# Mutations in a minibinder against a Fusobacterium DUF1064 protein

The target is a DUF1064 domain-containing protein from Fusobacterium.

Target sequence: MLLTPNKSKCKIDAKTIVSKDTNSDRKHIAENINLNNVRQYQLDGDIIKYEKSCDFLVLNDDSKNAFFIELKGRNVSEAISQFEGAMLKIKSELSGYSLKFRIITSKSNTHEINGSKVIGFKKRYKTLIIKTKELKEKI

Starting binder sequence: NEEGMTEEELLAEMERLARILRGDPQARHLVALARRAVQGPLSPEYREHPAEATRRRLRRMRERVEALQ

Co-folded model of the target and the binder:
């Protein structure tokens, strides 16, 4: 089991969960306003090593929502491949969870956002959100 | 003093307060969340002991009771 609770980076009832890259101002802010049981993982380089993966995973274990988070400078289509790589490793541990995908970019880039790979992923999962610099949302 | 209470004592006190807060959906929600953290399949693997989260939830319930007074 890769998603063990002892590797979660946040408190069980954390009110606010920040997922950010230390070298940039890109971040995702999860607001746990109902104080549900939550977990946060750094997937790339910690939970998943030597394989393609996204940066962070935030879980609301009571609403059964899983937020896959990628902090990207430019390559939005590569973020799709990283989500797919992460799912290959951990999706079996998220049975019953709704999968939500978030890409936080440095700049708005119409060409990257309108690429066929990104559009296809949006049709398949309908939960993909791409945001510049910061996304703050209730979980 | 909730710091000296066992997990079962914490849950029991939360249930008592939820009866005082009859009809308050948030009170029942906090009891359910605490019970899932303490008694769920993830309980033995949490880095933070579930009792710590339950103490925080109990304090929130006490605040809600005080607001009625």
């Amino acid at each position: 089991m890769l998603l063990t609770p002892n590797k979660s980076k946040c408190k069980i009832d954390a009110k606010t969960i920040v997922s950010k890259d230390t070298n940039s101002d890109r971040k995702h802010i999860a607001e746990n306003i109902n104080l549900n049981n939550v977990r946060q993982y750094q997937l790339d380089g910690d939970i998943i090593k030597y394989e393609k993966s996204c940066d962070f995973l935030v879980l609301n274990d009571d609403s059964k929502n899983a937020f896959f988070i990628e902090l990207k400078g430019r390559n939005v289509s590569e973020a799709i491949s990283q989500f797919e790589g992460a799912m290959l490793k951990i999706k079996s541990e998220l049975s019953g969870y709704s999968l939500k995908f978030r890409i936080i970019t440095s700049k708005s880039n119409t060409h990257e956002i309108n690429g066929s790979k990104v559009i296809g992923f949006k049709k398949r999962y309908k939960t993909l959100i791409i945001k510049t610099k910061e996304l703050k949302e209730k979980i | 003093n909730e710091e000296g209470m066992t997990e079962e004592e914490l849950l029991a006190e939360m249930e008592r307060l939820a009866r005082i807060l009859r009809g308050d959906p948030q009170a029942r929600h906090l009891v359910a969340l605490a019970r899932r953290a303490v008694q769920g399949p993830l309980s033995p693997e949490y880095r933070e002991h579930p009792a710590e989260a339950t103490r925080r939830r109990l304090r929130r319930m006490r605040e809600r009771v005080e607001a009625l007074q």

All structures and effects on binding described here are computed predictions, not measurements.

1. H49F and P50V are introduced into helix 3 of the starting binder, and the modelled interface improves. H49 had no steady partner, whereas F49 lies against target P5 and N6. V50 only grazes target I12 and N37, where proline rested on I12. Binder Y46 gains a hydrogen bond to target D61, while binder L33 and L42 lose contacts. An aromatic ring suits the nonpolar face of a proline, but either mutation could supply the gain. This becomes the working design.

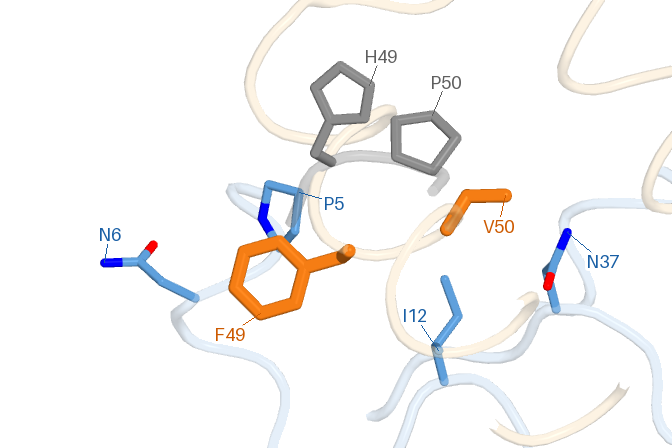
H49F and P50V beside target P5, N6, I12 and N37, with old side chains in gray, new ones in orange and target residues in blue. Each close-up shows one of several predicted models, with close polar atoms joined by dashes; the description keeps to bonds found in a majority of the models.

2. E45Y with Y46T is predicted to weaken binding severely. In the working design, both helix 3 residues touch target P5, and Y46 also reaches target I12 and hydrogen-bonds to D61. The variant cannot be placed reliably on the target. Threonine is probably too short to span these partners, though the bulkier residue at 45 may share the blame.

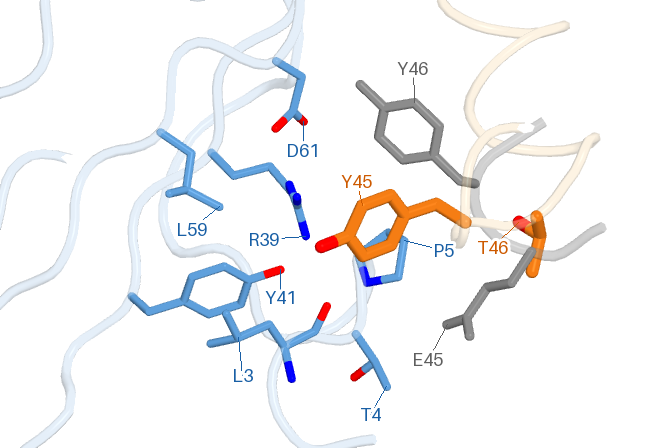
E45Y and Y46T with target residues including P5, R39 and D61.

3. Combining H29Q and R60E is expected to reduce affinity sharply. From helix 2, H29 hydrogen-bonds to target N36 and the backbone of N34, a geometry that flexible glutamine may not reproduce. R60, in helix 3, sits near the like charge of target K15, so an acid might seem helpful, but target D13 is also in this region. No dependable complex emerges to separate the effects.

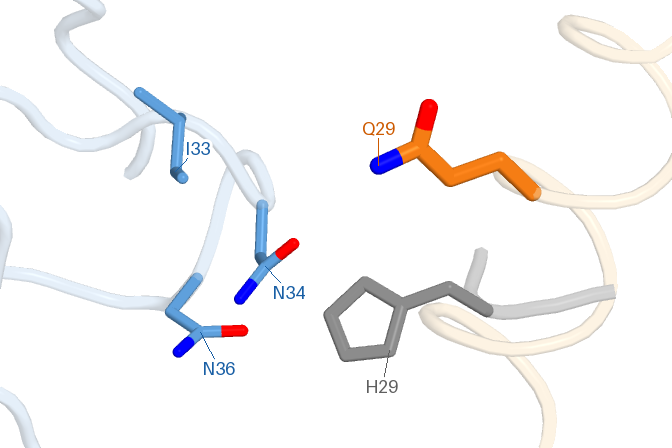
H29Q beside target I33, N34 and N36.

4. With E45A and Y46R, the modelled interface deteriorates greatly, leaving the binding mode uncertain. Alanine offers target P5 less surface. Arginine could in principle pair with target D61, but lacks the ring that tyrosine sets against target P5 and I12. As in design 2, the two positions change together, so the importance of Y46 itself is an inference.

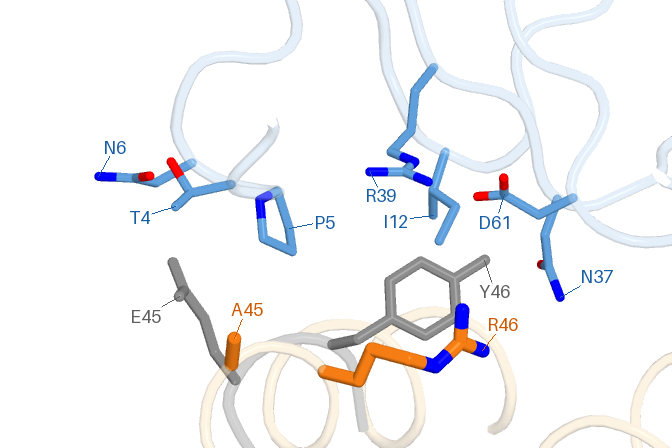
E45A and Y46R with target residues including P5, N6, I12 and D61.

5. The pair R36L and F49G is predicted to be highly damaging, and no credible bound arrangement is found. Leucine cannot form the salt bridge that R36 makes from helix 2 to target D62. Glycine removes the ring covering target P5 and N6 and may also loosen helix 3. Either loss could account for the result.

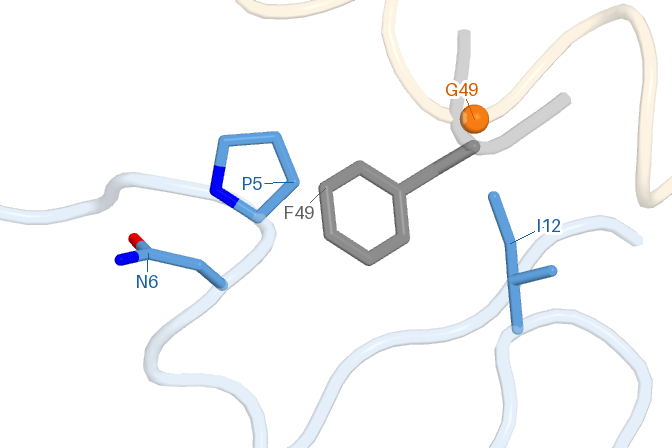
F49G beside target P5, N6 and I12.

6. L33R and R36Y, a turn apart on helix 2, are predicted to weaken binding greatly. Both original side chains lie against target D62, with R36 supplying the complementary charge. Although the variant's contacts cannot be assigned, moving the positive charge to position 33 apparently does not make up for losing this arrangement.

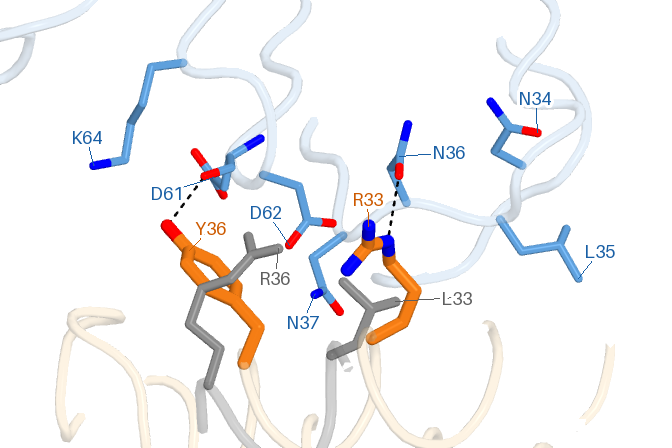
L33R and R36Y with target residues including N36, D61, D62 and K64.

7. Together, Q26H, R57M and R60K are expected to reduce affinity substantially. Q26, in helix 2, only skims target I33 and L35, and lysine preserves the charge at 60. R57, however, hydrogen-bonds from helix 3 to target N37 and the backbone of L35, and a methionine side chain cannot donate such bonds. R57M is thus the likeliest cause, though there is no reliable complex to inspect.

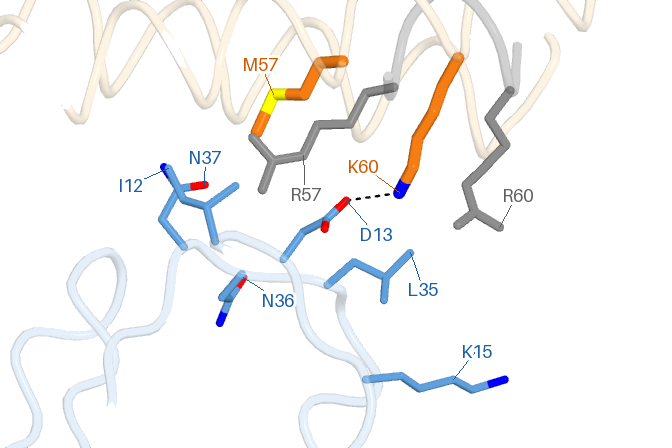
R57M and R60K with target residues including D13, K15, L35 and N37.

8. E45D with R60A is predicted to be tolerated, with essentially no change. The shorter acid still touches target P5. Alanine removes the positive charge near target K15 and makes no steady contact of its own, so R60 seems dispensable in this setting. Design 1 remains the working design.

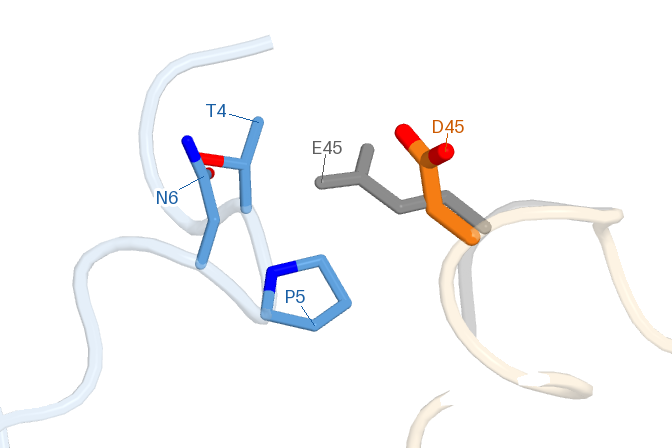
E45D beside target T4, P5 and N6.

9. L30F and A53G are predicted to strengthen binding. On helix 2, leucine only brushed target L35, whereas the larger phenylalanine settles against it. G53, on helix 3, lies lightly against target I12 and N37. Nearby, binder F49 trades target N6 for I12 and R39, binder Y46 leaves I12, and binder R56 gains contact with target D13. Better nonpolar cover of L35 is a plausible cause, as is the room opened by glycine. Both mutations enter the working design.

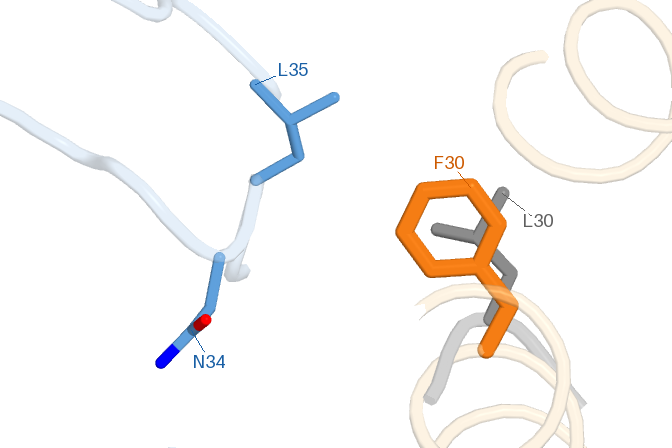
L30F beside target N34 and L35.

10. When L33F and E52K are added, the modelled interface deteriorates severely and the binder's placement becomes doubtful. L33 rests on target D62, while E52 in helix 3 has no steady partner. Together with design 6, this suggests that position 33 has little room for a larger side chain, although the charge reversal at 52 could also act from a distance.

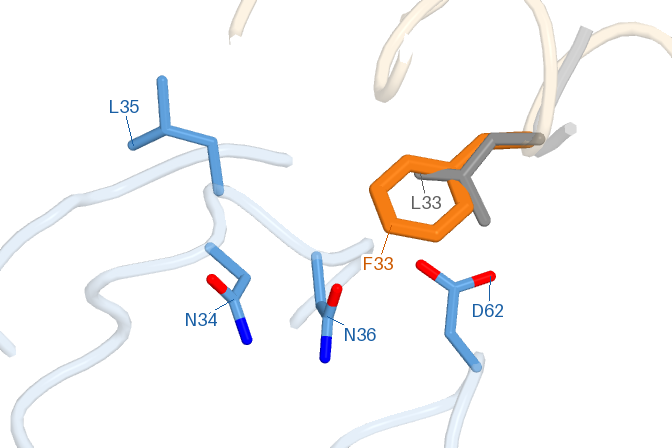
L33F beside target N34, L35, N36 and D62.

11. F49Q and E52D leave the expected affinity about the same. Glutamine gives up the ring's contacts with target I12 and R39, but stays against P5 and hydrogen-bonds to its backbone. Position 52 remains unengaged. Binder E45 gains a bond to the backbone of target N6 and binder Y46 returns to target I12, while binder R60 loses a salt bridge to target D13. These exchanges appear to balance, and neither mutation is kept.

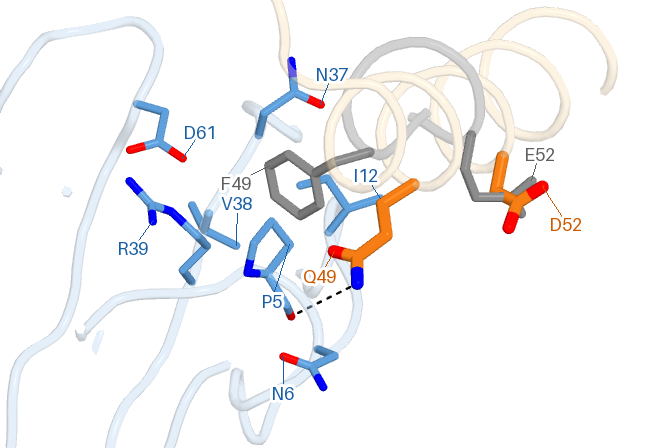
F49Q and E52D with target residues including P5, N6, I12 and R39.

12. Pairing F49W with R57M is predicted to be very damaging, and yields no trustworthy complex. Tryptophan may be too large for the space that F49 occupies among target P5, I12 and R39. It cannot be judged alone, because methionine again removes the group that bonds to target L35 and N37.

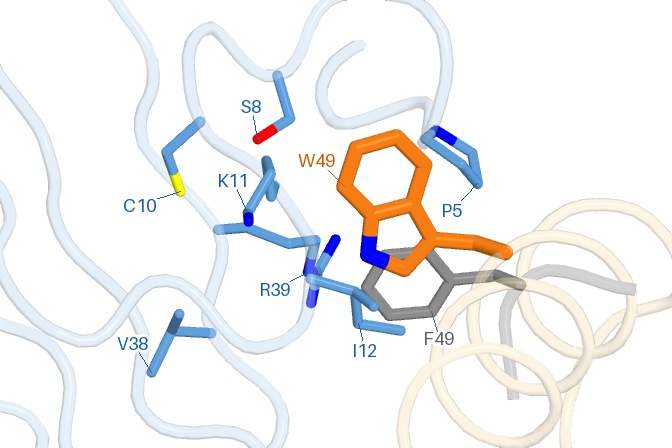
F49W with target residues including P5, I12 and R39.

13. E52G with R57M is predicted to weaken binding drastically, with no clear bound position. Since E52 has no steady contact to lose, this points more directly to the hydrogen bonds between binder R57 and the target loop. Glycine might also destabilize the helix, but R57M is the common feature of designs 7, 12 and 13.

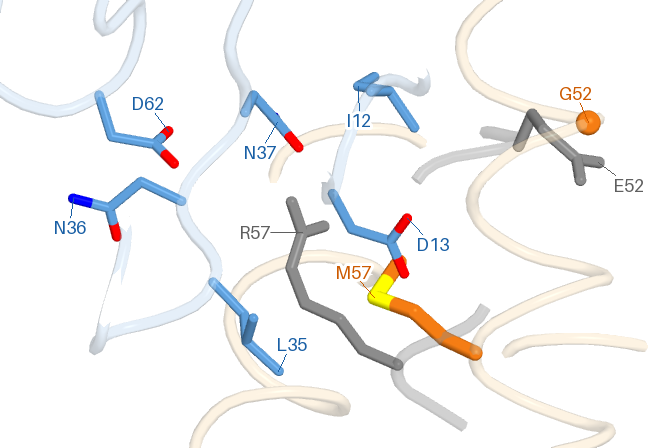
E52G and R57M with target residues including L35, N36 and N37.

14. R28E in helix 2, with T54N and R55A in helix 3, is expected to enhance affinity. None of these positions steadily touches the target before or after, so direct contacts do not explain the gain. Elsewhere, binder F49 leaves target R39, and binder R56 is no longer close to target K11. Removing two arginines may ease repulsion from the target's lysines, and alanine suits a helix, but both ideas are conjecture. All three mutations are carried forward.

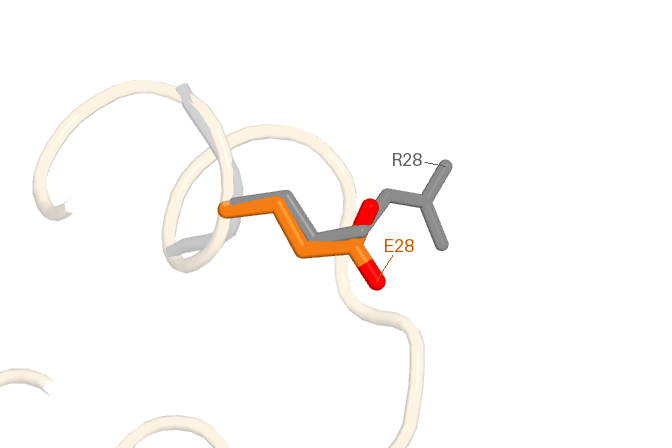
R28E, with no target residue near enough to be drawn.

15. F49L and R64A are predicted to be advantageous. Leucine keeps the contact with target P5 but drops those the ring made with N6 and I12. Position 64, in helix 3, has no steady partner in either form, and binder R56 again approaches the like charge of target K11. The contacts give no evident reason for the gain, though they suggest that position 49 need not be aromatic. The working design takes both mutations.

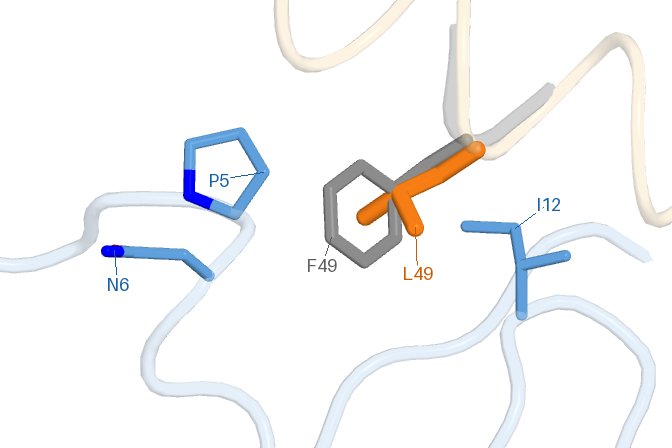
F49L beside target P5, N6 and I12.

16. With R36I, V50I and R60A, the modelled interface deteriorates greatly, and the new contacts cannot be established. The mutations remove the salt bridge to target D62, enlarge a residue that grazes target I12 and N37, and shorten one now resting on target L35. Because R60A was tolerated in design 8 and every variant lacking R36 fares badly, the salt bridge is the leading suspect. The mutations are discarded.

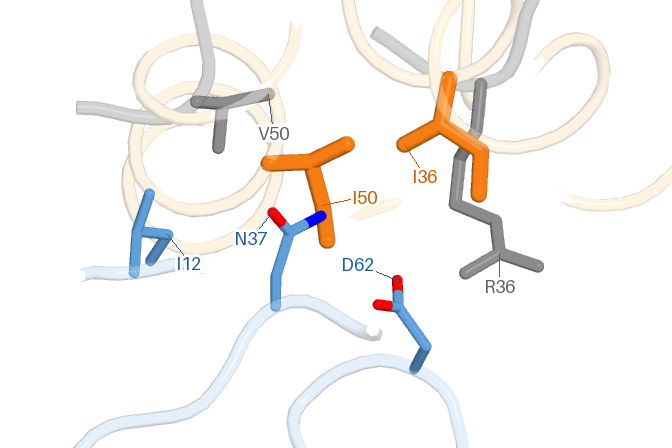
R36I and V50I beside target I12, N37 and D62.

Design 15 is the best overall, with a confidently modelled interface and predicted binding far better than at the start. It carries R28E, L30F, H49L, P50V, A53G, T54N, R55A and R64A.

Final binder sequence: NEEGMTEEELLAEMERLARILRGDPQAEHFVALARRAVQGPLSPEYRELVAEGNARRLRRMREAVEALQ

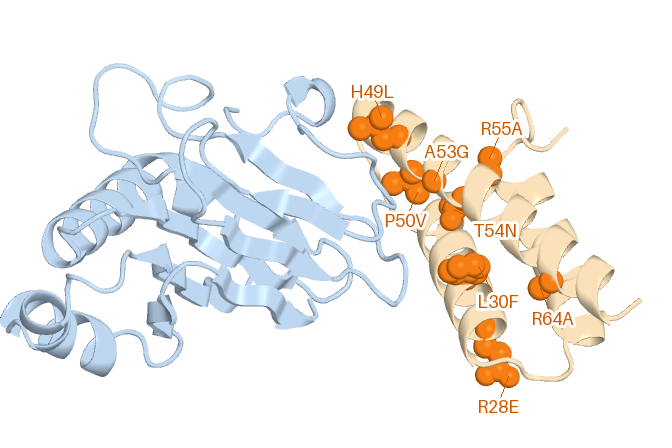
The final complex, with the target in pale blue, the binder in pale orange and side chains that differ from the start as orange spheres.

The predictions favor a binder that meets this target's loops with both polar and nonpolar groups. On helix 2, they favor H29 for hydrogen bonds to target N34 and N36, a large hydrophobe at 30 over target L35, and L33 with a positive R36 against target D62. On helix 3, they favor Y46 spanning target P5, I12 and D61, and R57 donating hydrogen bonds to the target loop from L35 to N37. Binder R56 pairs with target D13, though it was never varied. Target P5 accepts either acid at binder position 45, and leucine, phenylalanine or glutamine at 49. Fewer arginines outside the interface also accompany predicted gains.

The changes to avoid are those that replace R36, Y46 or R57, enlarge position 33 or, on thinner evidence, replace H29. Each was tested only alongside other mutations, so these assignments remain inferences.